A glutamate on an exposed helix sat at the centre of the site, with small hydrophobic residues on one side and two strand arginines on the other. The target was a CinA family protein from Gammaproteobacteria, and the binder was a nanobody of 113 residues. Every structure and effect described here came from a computed prediction of the interface, not from measurement.

Target sequence: MPETEIVRICEHIGIRLRELGGHLVTVESCTGGGIAWHITSVSGSSDWFDRSLVTYSNRAKTELAGVPEVLIDEHGAVSEQTAVAMAEGGMAFSGADFALSVTGIAGPDGGSEEKPVGTVCFAWSHRGPGDFRVVETDTRRFPGSRNDVRLASILHALAGFSSMLDRVGNRQGS

Starting nanobody: QVQLQESGGGLVQAGGSLRLSCAASGNTARLGIRGWYRQAPGKEREFVAAILYTGMTFYADSVKGRFTISRDNAKNTVYLQMNSLKPEDTAVYYCASGAGRYWGQGTQVTVSS

Here is the predicted structure of the unmutated complex.
């Protein structure tokens, strides 16, 4: 059921990105590469999907995506601020036109009162007019097991990206 | 490739101010998160400040309230306004993109007592 919905979303993303002429980079943490795995299970995704950075550790966020260590120290690895920096970094690393990022607490351990298990932060980014960057964020708390949280995160990341592309495409199509 | 060039360093008395600039050129699509680092003689390079495209800023504790990072996206230039300078701020200041994926050549700041 979620796999069927993910395939439909990825097919829609592909249609929109081919129309826009753009490529996507993903920057994953708690999803462990699952977003990239689902994207690449869809035939033709190489036309619009560039790469994924699996920044599982805090060190990897800094080394691969350029997330400043002080940002992680101040806001935590699971924060909208870290998600934004991951997306900005992935876009810069790859040169891609679009980015999405996911960082969260899949559990069963790692939660706190402020950020309980199931807390996941997202960022979606694209290049706007004049090389300006546009960023959207969201924070969710998903129920269930570690795998439930990871799968919900994959679905939400892709659905949010698809929705952003619709808004971008409508502006350019007008 | 990205090229980073610092300017604005020099000699200043304690309590004084300097403004550093870092111009980026080349493939600006590859510009990552911009920041400033510094290295005093015999010490490791340390973080000073960073700025995201969203305008969000981050500072080392040693410079909070005295230094301000800003950016002009149209010019691909990042600035570091350094106020209330102390002899301890004496260092070579480096601008960086992507937390050190790209570095400038560095500019010397010397604060005399």
């Amino acid at each position: 059921m979620p796999e069927t919905e993910i395939v439909r979303i990825c097919e829609h993303i592909g249609i929109r990105l081919r129309e826009l002429g753009g490529h996507l980079v993903t920057v994953e943490s708690c999803t462990g590469g699952g977003i990239a795995w689902h994207i690449t299970s869809v035939s033709g995704s190489s036309d619009w999907f560039d790469r994924s950075l699996v920044t599982y550790s805090n060190r990897a966020k800094t080394e691969l995506a350029g997330v400043p260590e002080v940002l992680i120290d101040e806001h935590g690895a699971v924060s909208e601020q870290t998600a934004v920096a991951m997306a900005e970094g992935g876009m810069a690393f790859s040169g891609a036109d679009f980015a999405l990022s996911v960082t969260g607490i899949a559990g069963p351990d790692g939660g706190s009162e402020e950020k309980p298990v199931g807390t996941v932060c997202f960022a979606w980014s694209h290049r706007g007019p004049g090389d300006f960057r546009v960023v959207e964020t969201d924070t969710r708390r998903f129920p269930g097991s570690r795998n439930d949280v990871r799968l919900a995160s994959i679905l939400h990341a892709l659905a949010g990206f698809s929705s952003m592309l619709d808004r971008v495409g409508n502006r350019q199509g007008s | 490739q990205v090229q980073l060039q610092e300017s604005g360093g020099g000699l200043v008395q304690a309590g004084g101010s300097l403004r550093l600039s870092c111009a980026a050129s080349g493939n600006t699509a590859r510009l990552g998160i911009r920041g400033w680092y510094r290295q005093a003689p015999g010490k490791e390079r340390e973080f000073v400040a960073a700025i995201l495209y969203t305008g969000m800023t981050f500072y080392a504790d040693s410079v909070k309230g005295r230094f301000t990072i800003s950016r002009d996206n149209a010019k691909n230039t990042v600035y570091l306004q350094m106020n209330s300078l102390k002899p301890e701020d004496t260092a070579v200041y480096y601008c960086a993109s992507g937390a050190g994926r790209y570095w400038g050549q560095g500019t010397q700041v010397t604060v005399s007592s």

Numbering ran sequentially along each chain, not by an antibody scheme. In the starting model, the glutamate, target Glu88, hydrogen-bonded to the backbone of nanobody Tyr53. Nanobody Ile33, Phe47, Ala50, Leu52 and Phe58 covered a hydrophobic patch formed by target Pro68, Val70, Leu71 and Ala85. Nanobody Arg30 and Arg101 hydrogen-bonded to the backbone of target Phe93, and nanobody Lys64 formed a salt bridge with target Glu74. Each round made substitutions in the parent sequence, meaning the best nanobody so far, and was judged against it.

In round 1, Arg30Met + Leu31Val + Ile33Phe + Leu52Val was predicted to diminish binding sharply. In the parent, Ile33 had rested on target Pro68 and Ala85, and Leu52 on target Leu71, Ala85 and Glu88. The variant could not be placed reliably, so its contacts were unknown. Enlarging one side chain while shortening the other may have spoiled the fit, and methionine could not replace the side-chain hydrogen bonds of nanobody Arg30.

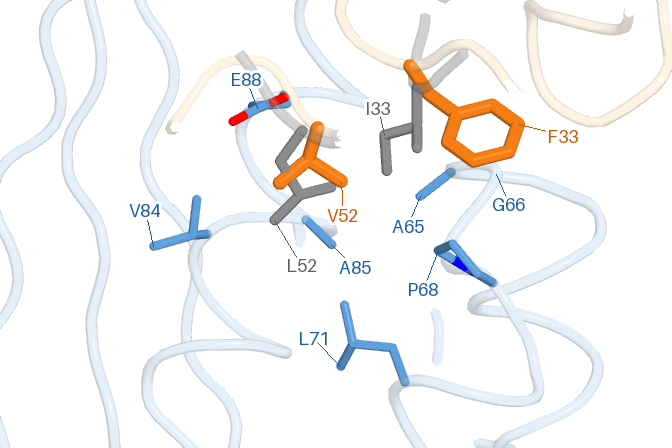
Ile33Phe and Leu52Val are overlaid on the parent's pose near target Pro68, Leu71 and Ala85, with old side chains gray, new ones orange and target residues blue. Dashes in these pictures mark polar contacts in a single prediction; the description keeps to bonds found in a majority of the models.

Round 2, Thr54Ala + Phe58Ala, was predicted to boost binding and gave the new parent sequence. Nanobody position 54 exchanged packing against target Val135 for a backbone hydrogen bond to target Glu88. Phe58 had covered target Val70, Leu71 and His75, whereas alanine reached only Leu71, and nanobody Ala99 lost contact with target Gly66. The smaller side chains may have let CDR2 settle against the helix, though neither substitution was tested alone.

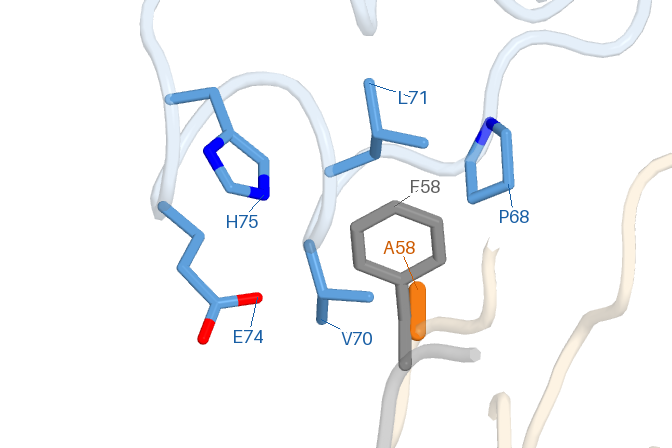
Phe58Ala is shown beside target Val70, Leu71 and His75.

Leu31Glu + Tyr53Asp, in round 3, was predicted to be harmful. Nanobody Asp53 kept the backbone hydrogen bond to target Glu88 and gained a salt bridge with target Arg133, but it also brought a negative charge close to Glu88. That repulsion may have outweighed the new ion pair. Nanobody position 31 made only glancing contact as either residue.

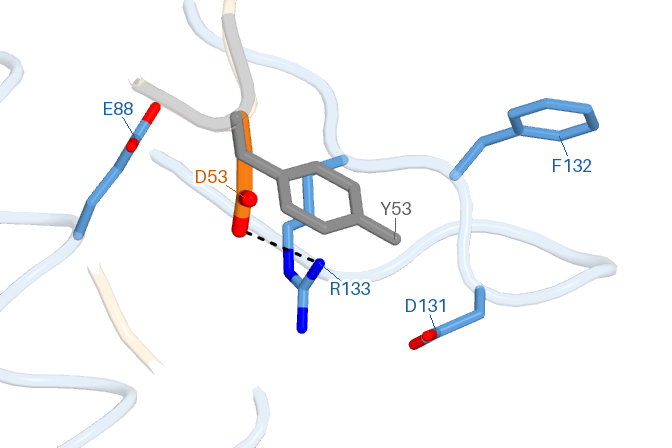
Tyr53Asp is shown with target Glu88 and Arg133.

Round 4 introduced Arg30Tyr + Ala54Thr + Met56Arg + Ala58Tyr and was predicted to diminish binding. Arg56 left target Gln81 and Val84 for a salt bridge with target Glu74, and Tyr58 hydrogen-bonded to target His75. Meanwhile, nanobody position 30 lost its hydrogen bond to the target Phe93 backbone, position 54 lost its bond to target Glu88, and Leu52 came off target Val84. Polar gains at the rim apparently did not repay these losses.

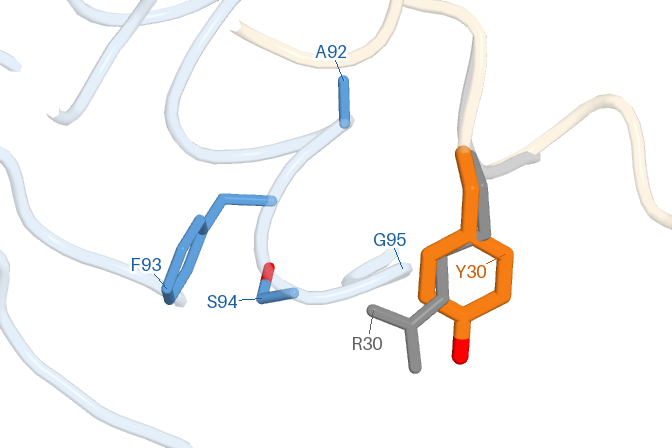
Arg30Tyr appears next to target Phe93, Ser94 and Gly95.

The single substitution of round 5, Met56Ile, was predicted to be helpful and was carried forward. Both side chains lay against target Gln81 and Val84, so the contacts alone did not explain the gain. Isoleucine is branched and less flexible than methionine, and it may have covered the same surface at a lower cost in mobility.

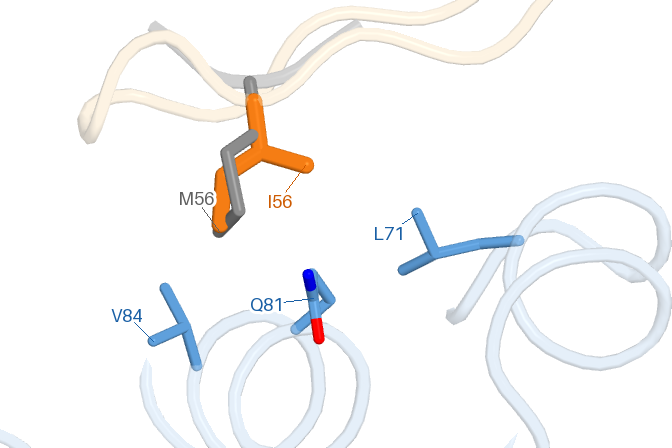
Met56Ile is shown with target Leu71, Gln81 and Val84.

In round 6, Arg30Trp + Ile33Tyr + Leu52Asn + Tyr59Phe was predicted to be very harmful. No dependable model of the complex emerged. Nanobody Leu52 had sat on target Val84, Ala85 and Glu88, a largely nonpolar surface that probably suited asparagine poorly. Large rings at nanobody positions 30 and 33 may have added crowding, while Tyr59 had only grazed target Val70.

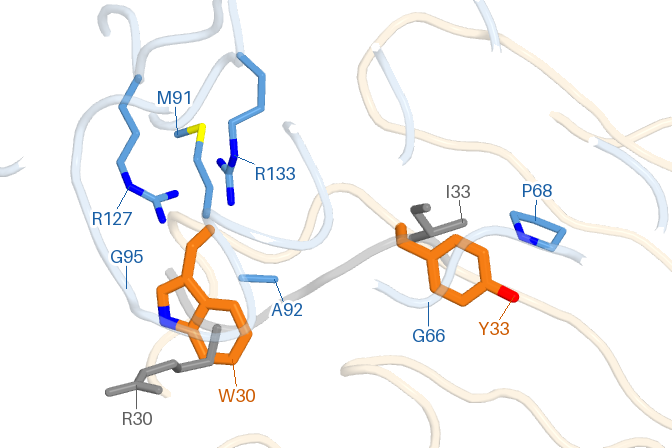
Arg30Trp and Ile33Tyr are overlaid on the parent's pose near target Pro68, Ala92 and Gly95.

Round 7, Thr28Ala + Arg30Thr, was predicted to diminish binding greatly. Nanobody position 28 traded a hydrogen bond to target Asp131 for a backbone bond to target Arg133. Arg30 had bonded to the target Phe93 backbone and lain against target Gly95, but threonine merely brushed target Ala92. It was probably too short to reach the end of the helix, although either substitution could have contributed.

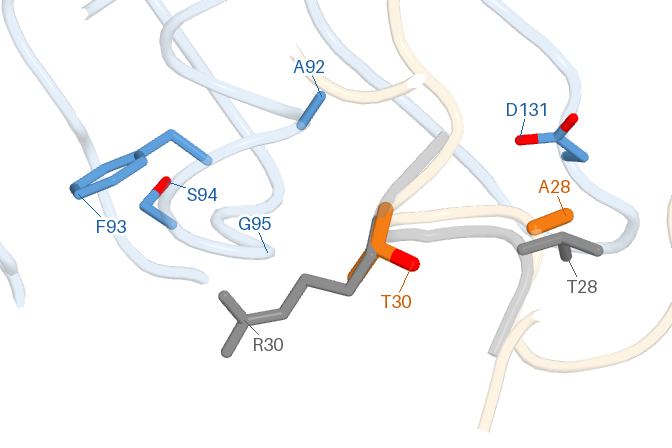
Arg30Thr and Thr28Ala are shown with target Phe93, Gly95 and Asp131.

For Leu52Phe + Tyr53His + Ile56Val + Arg101Ser, in round 8, the prediction was severely diminished binding. The nanobody's placement was uncertain. Three of the substitutions reshaped the CDR2 surface that had met target Gln81, Val84, Ala85, Glu88 and Arg133, and the fourth shortened the CDR3 side chain that had rested on target Phe93. No single cause could be identified.

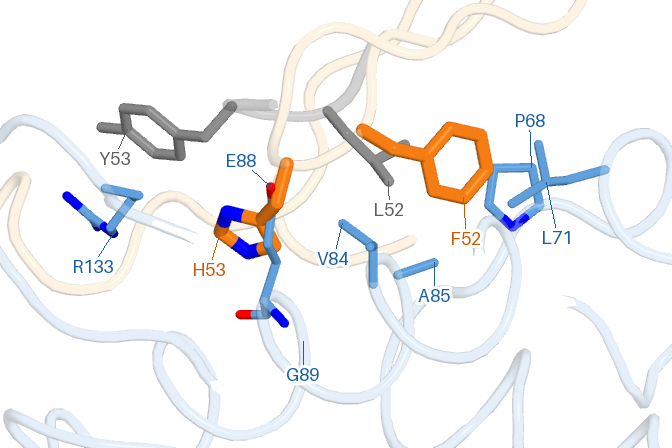
Tyr53His and Leu52Phe are laid onto the parent's pose beside target Val84, Ala85, Glu88 and Arg133.

Round 9 paired Gly32Thr + Ile56Arg and was predicted to be strongly harmful. There was no trustworthy pose to inspect. Arginine put a long, charged side chain where nanobody Ile56 had fitted against target Gln81 and Val84. Nanobody Gly32 had scarcely met target Ala92, but a residue branched close to the backbone may have altered the shape of CDR1.

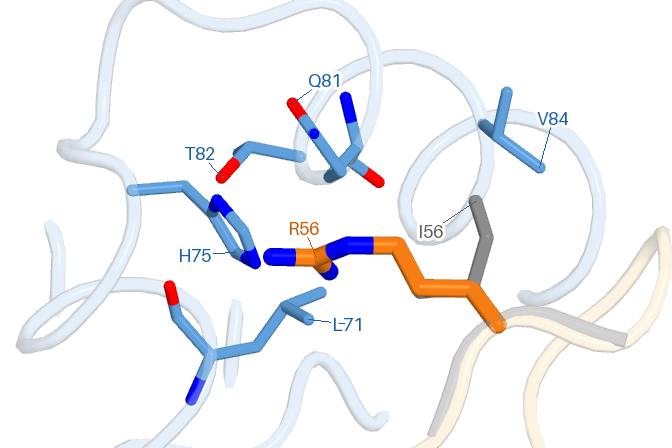
Ile56Arg is laid onto the parent's pose near target Leu71, Gln81 and Val84.

Ala29Tyr + Ile33Tyr, in round 10, was predicted to diminish binding markedly. Nanobody Tyr29 gained contacts with target Gly95, Arg127 and Arg133, where alanine had made only faint ones. Tyr33 kept target Pro68 but exchanged target Ala85 for Gly66, and nanobody Phe47 and Ala50 both lost their packing on that proline. The added bulk may have lifted the nanobody off the hydrophobic patch.

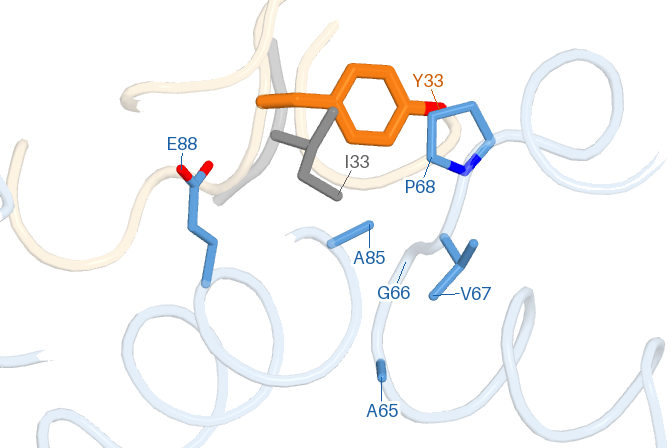
Ile33Tyr is shown among target Gly66, Pro68 and Ala85.

In round 11, Leu31Pro + Ile56Met was predicted to do substantial harm. Methionine still touched target Gln81 and Val84 but reversed the helpful substitution of round 5. Pro31 lay against target Arg133, while nanobody Thr28 lost its bond to target Asp131, Arg30 left target Gly95 and Phe47 left target Pro68. Proline restricts the backbone and may have displaced its neighbours.

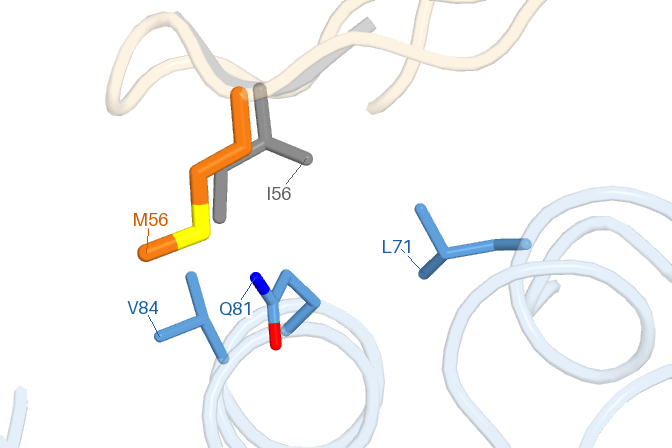
Ile56Met appears with target Leu71, Gln81 and Val84.

Round 12, Thr28Arg + Leu52Ile + Tyr53Asn + Arg101Met, was predicted to diminish binding steeply. Nanobody positions 53 and 54 both lost their backbone hydrogen bonds to target Glu88, and Ile52 no longer packed against it. A side-chain bond from Asn53 to that glutamate was probably a poor replacement. Nanobody position 28 also gave up target Asp131 for Gly95, while Met101 preserved the contact with target Phe93.

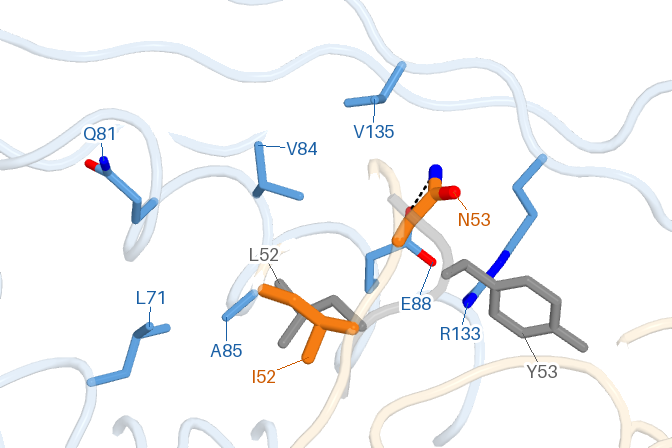
Tyr53Asn and Leu52Ile are shown with target Val84, Ala85, Glu88 and Arg133.

Leu31Ser + Leu52Gly made up round 13 and was predicted to be highly harmful. The variant found no convincing position on the target. Nanobody Leu31 had made little contact, so the likelier cause was removal of the Leu52 side chain, which had covered target Val84, Ala85 and Glu88.

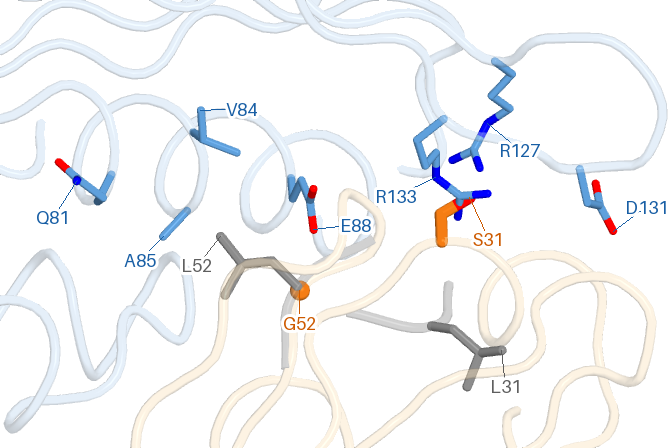
Leu52Gly and Leu31Ser are overlaid on the parent's pose near target Val84, Ala85, Glu88 and Arg133.

In round 14, Gly32Pro + Leu52Asp was predicted to diminish binding drastically. The nanobody adopted a different pose, with Pro32 on target Phe98 and Val168, and Asp52 on target Phe132. In the original pose, aspartate would have faced nonpolar residues and the like charge of target Glu88, which may have driven the move.

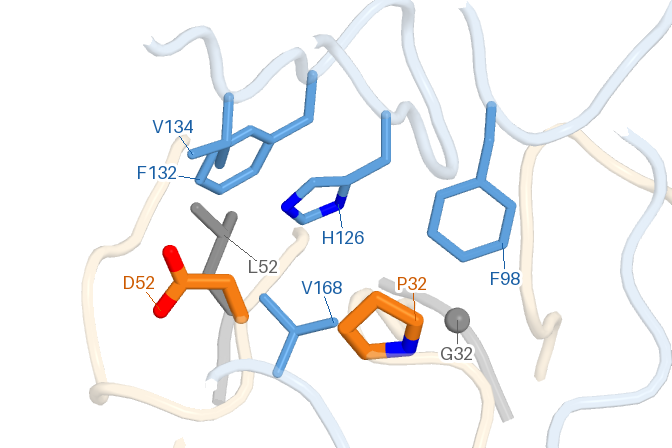
Leu52Asp and Gly32Pro are shown near target Phe98, Phe132 and Val168, with the parent laid onto the variant's pose.

Ala29Gly, alone in round 15, was predicted to be harmless but no help, and the parent sequence stayed. Alanine had only skimmed target Met91, Ala92, Arg127 and Arg133, and glycine made a backbone hydrogen bond to that same Arg127. The methyl group seemed to matter little.

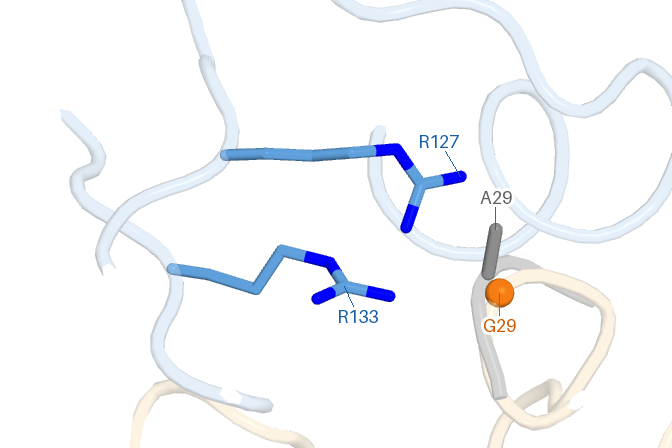
Ala29Gly is shown beside target Arg127 and Arg133.

Round 16 combined Thr28Pro + Leu31Phe + Tyr53His + Ile56Leu and was predicted to be harmful. Nanobody His53 retained the backbone bond to target Glu88 and added hydrogen bonds to target Asp131, while position 28 lost its own bond to that aspartate. Phe31 hardly reached the target, and Leu56 met the same target residues as isoleucine. The contacts did not clearly explain the decline.

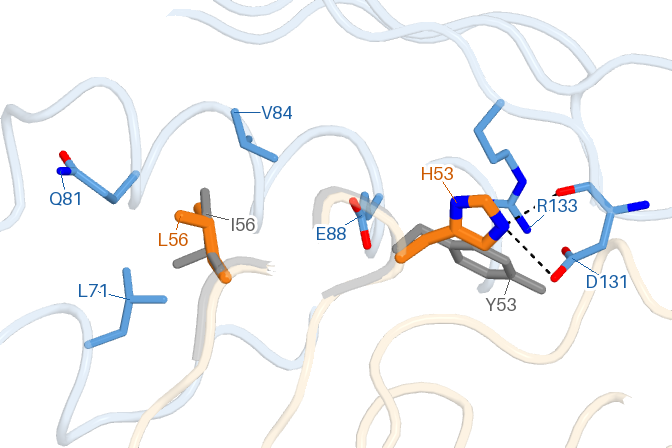
Tyr53His and Ile56Leu appear with target Gln81, Val84, Glu88, Asp131 and Arg133.

In round 17, Arg30His was predicted to leave binding essentially unchanged and was not kept. Histidine hydrogen-bonded to the backbone of target Ala92, where arginine had used that of target Phe93. This suggested that a donor able to reach the end of the helix mattered more than arginine itself.

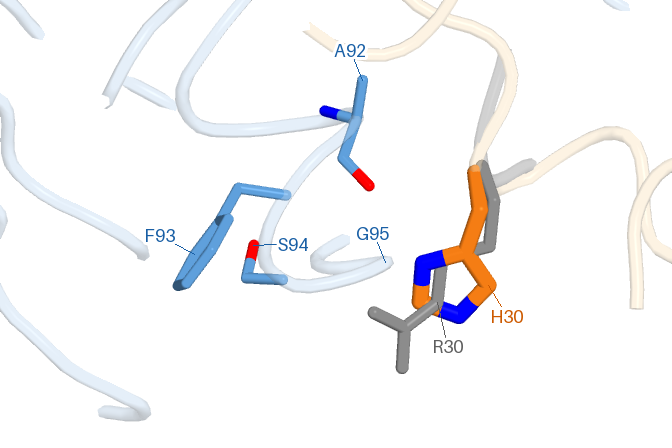
Arg30His is shown with target Ala92, Phe93, Ser94 and Gly95.

Round 18, Ala29Thr + Gly32Trp + Gly98Asn + Arg101Met, was predicted to boost binding and became the parent sequence. Where glycine had made almost no contact, nanobody Trp32 lay against target Glu88, Met91, Ala92, Arg127 and Arg133, its broad ring plausibly filling the space between helix and strands. Thr29 rested on target Arg127, Asn98 newly reached target Ala92 and Phe93, and Met101 stayed on that phenylalanine. The backbones of nanobody Thr28 and Leu31 gained hydrogen bonds to target Arg133, although Thr28 lost target Asp131 and Ile33 lost target Pro68. The gain could be credited only to the four substitutions together.

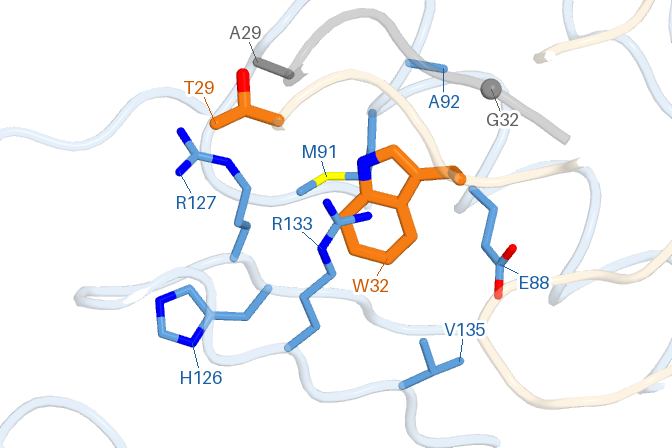
Gly32Trp and Ala29Thr are shown among target Glu88, Met91, Ala92, Arg127 and Arg133.

The best design overall carried Ala29Thr + Gly32Trp + Thr54Ala + Met56Ile + Phe58Ala + Gly98Asn + Arg101Met. It was predicted to bind far better than the starting nanobody, and its interface was modelled with confidence.

Final nanobody: QVQLQESGGGLVQAGGSLRLSCAASGNTTRLWIRGWYRQAPGKEREFVAAILYAGITAYADSVKGRFTISRDNAKNTVYLQMNSLKPEDTAVYYCASNAGMYWGQGTQVTVSS

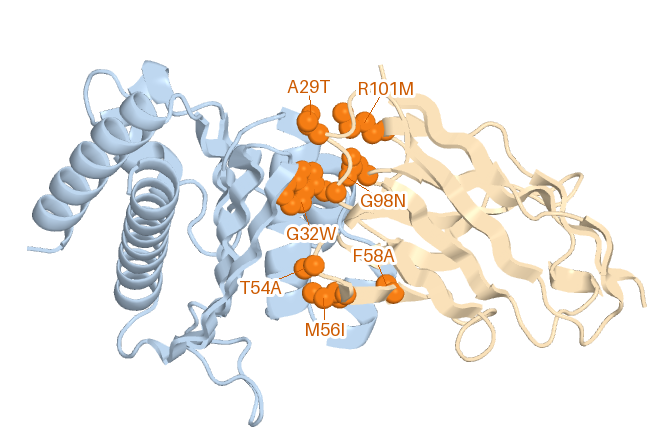
The whole final complex is shown with the target pale blue, the nanobody pale orange and the side chains that differ from the start as orange spheres.

The predictions favored a binder that held target Glu88 through the backbone of nanobody positions 53 and 54, with tyrosine at 53 against target Arg133 and a small residue at 54. Around this they favored aliphatic packing on the helix from nanobody Ile33, Leu52 and Ile56, although only the preference for isoleucine over methionine at 56 was isolated. Nanobody Phe47, Ala50 and a small Ala58 covered target Pro68, Val70 and Leu71, and Lys64 paired with target Glu74.

Toward the end of the helix, the favored nanobody had a hydrogen-bond donor with enough reach at position 30, either arginine or histidine. It also had a large aromatic at 32, in company with Thr29, Asn98 and Met101. The predictions disfavored combinations that put acidic residues near target Glu88, replaced nanobody Leu52, or introduced an aromatic ring at 33, arginine at 56 or proline in CDR1.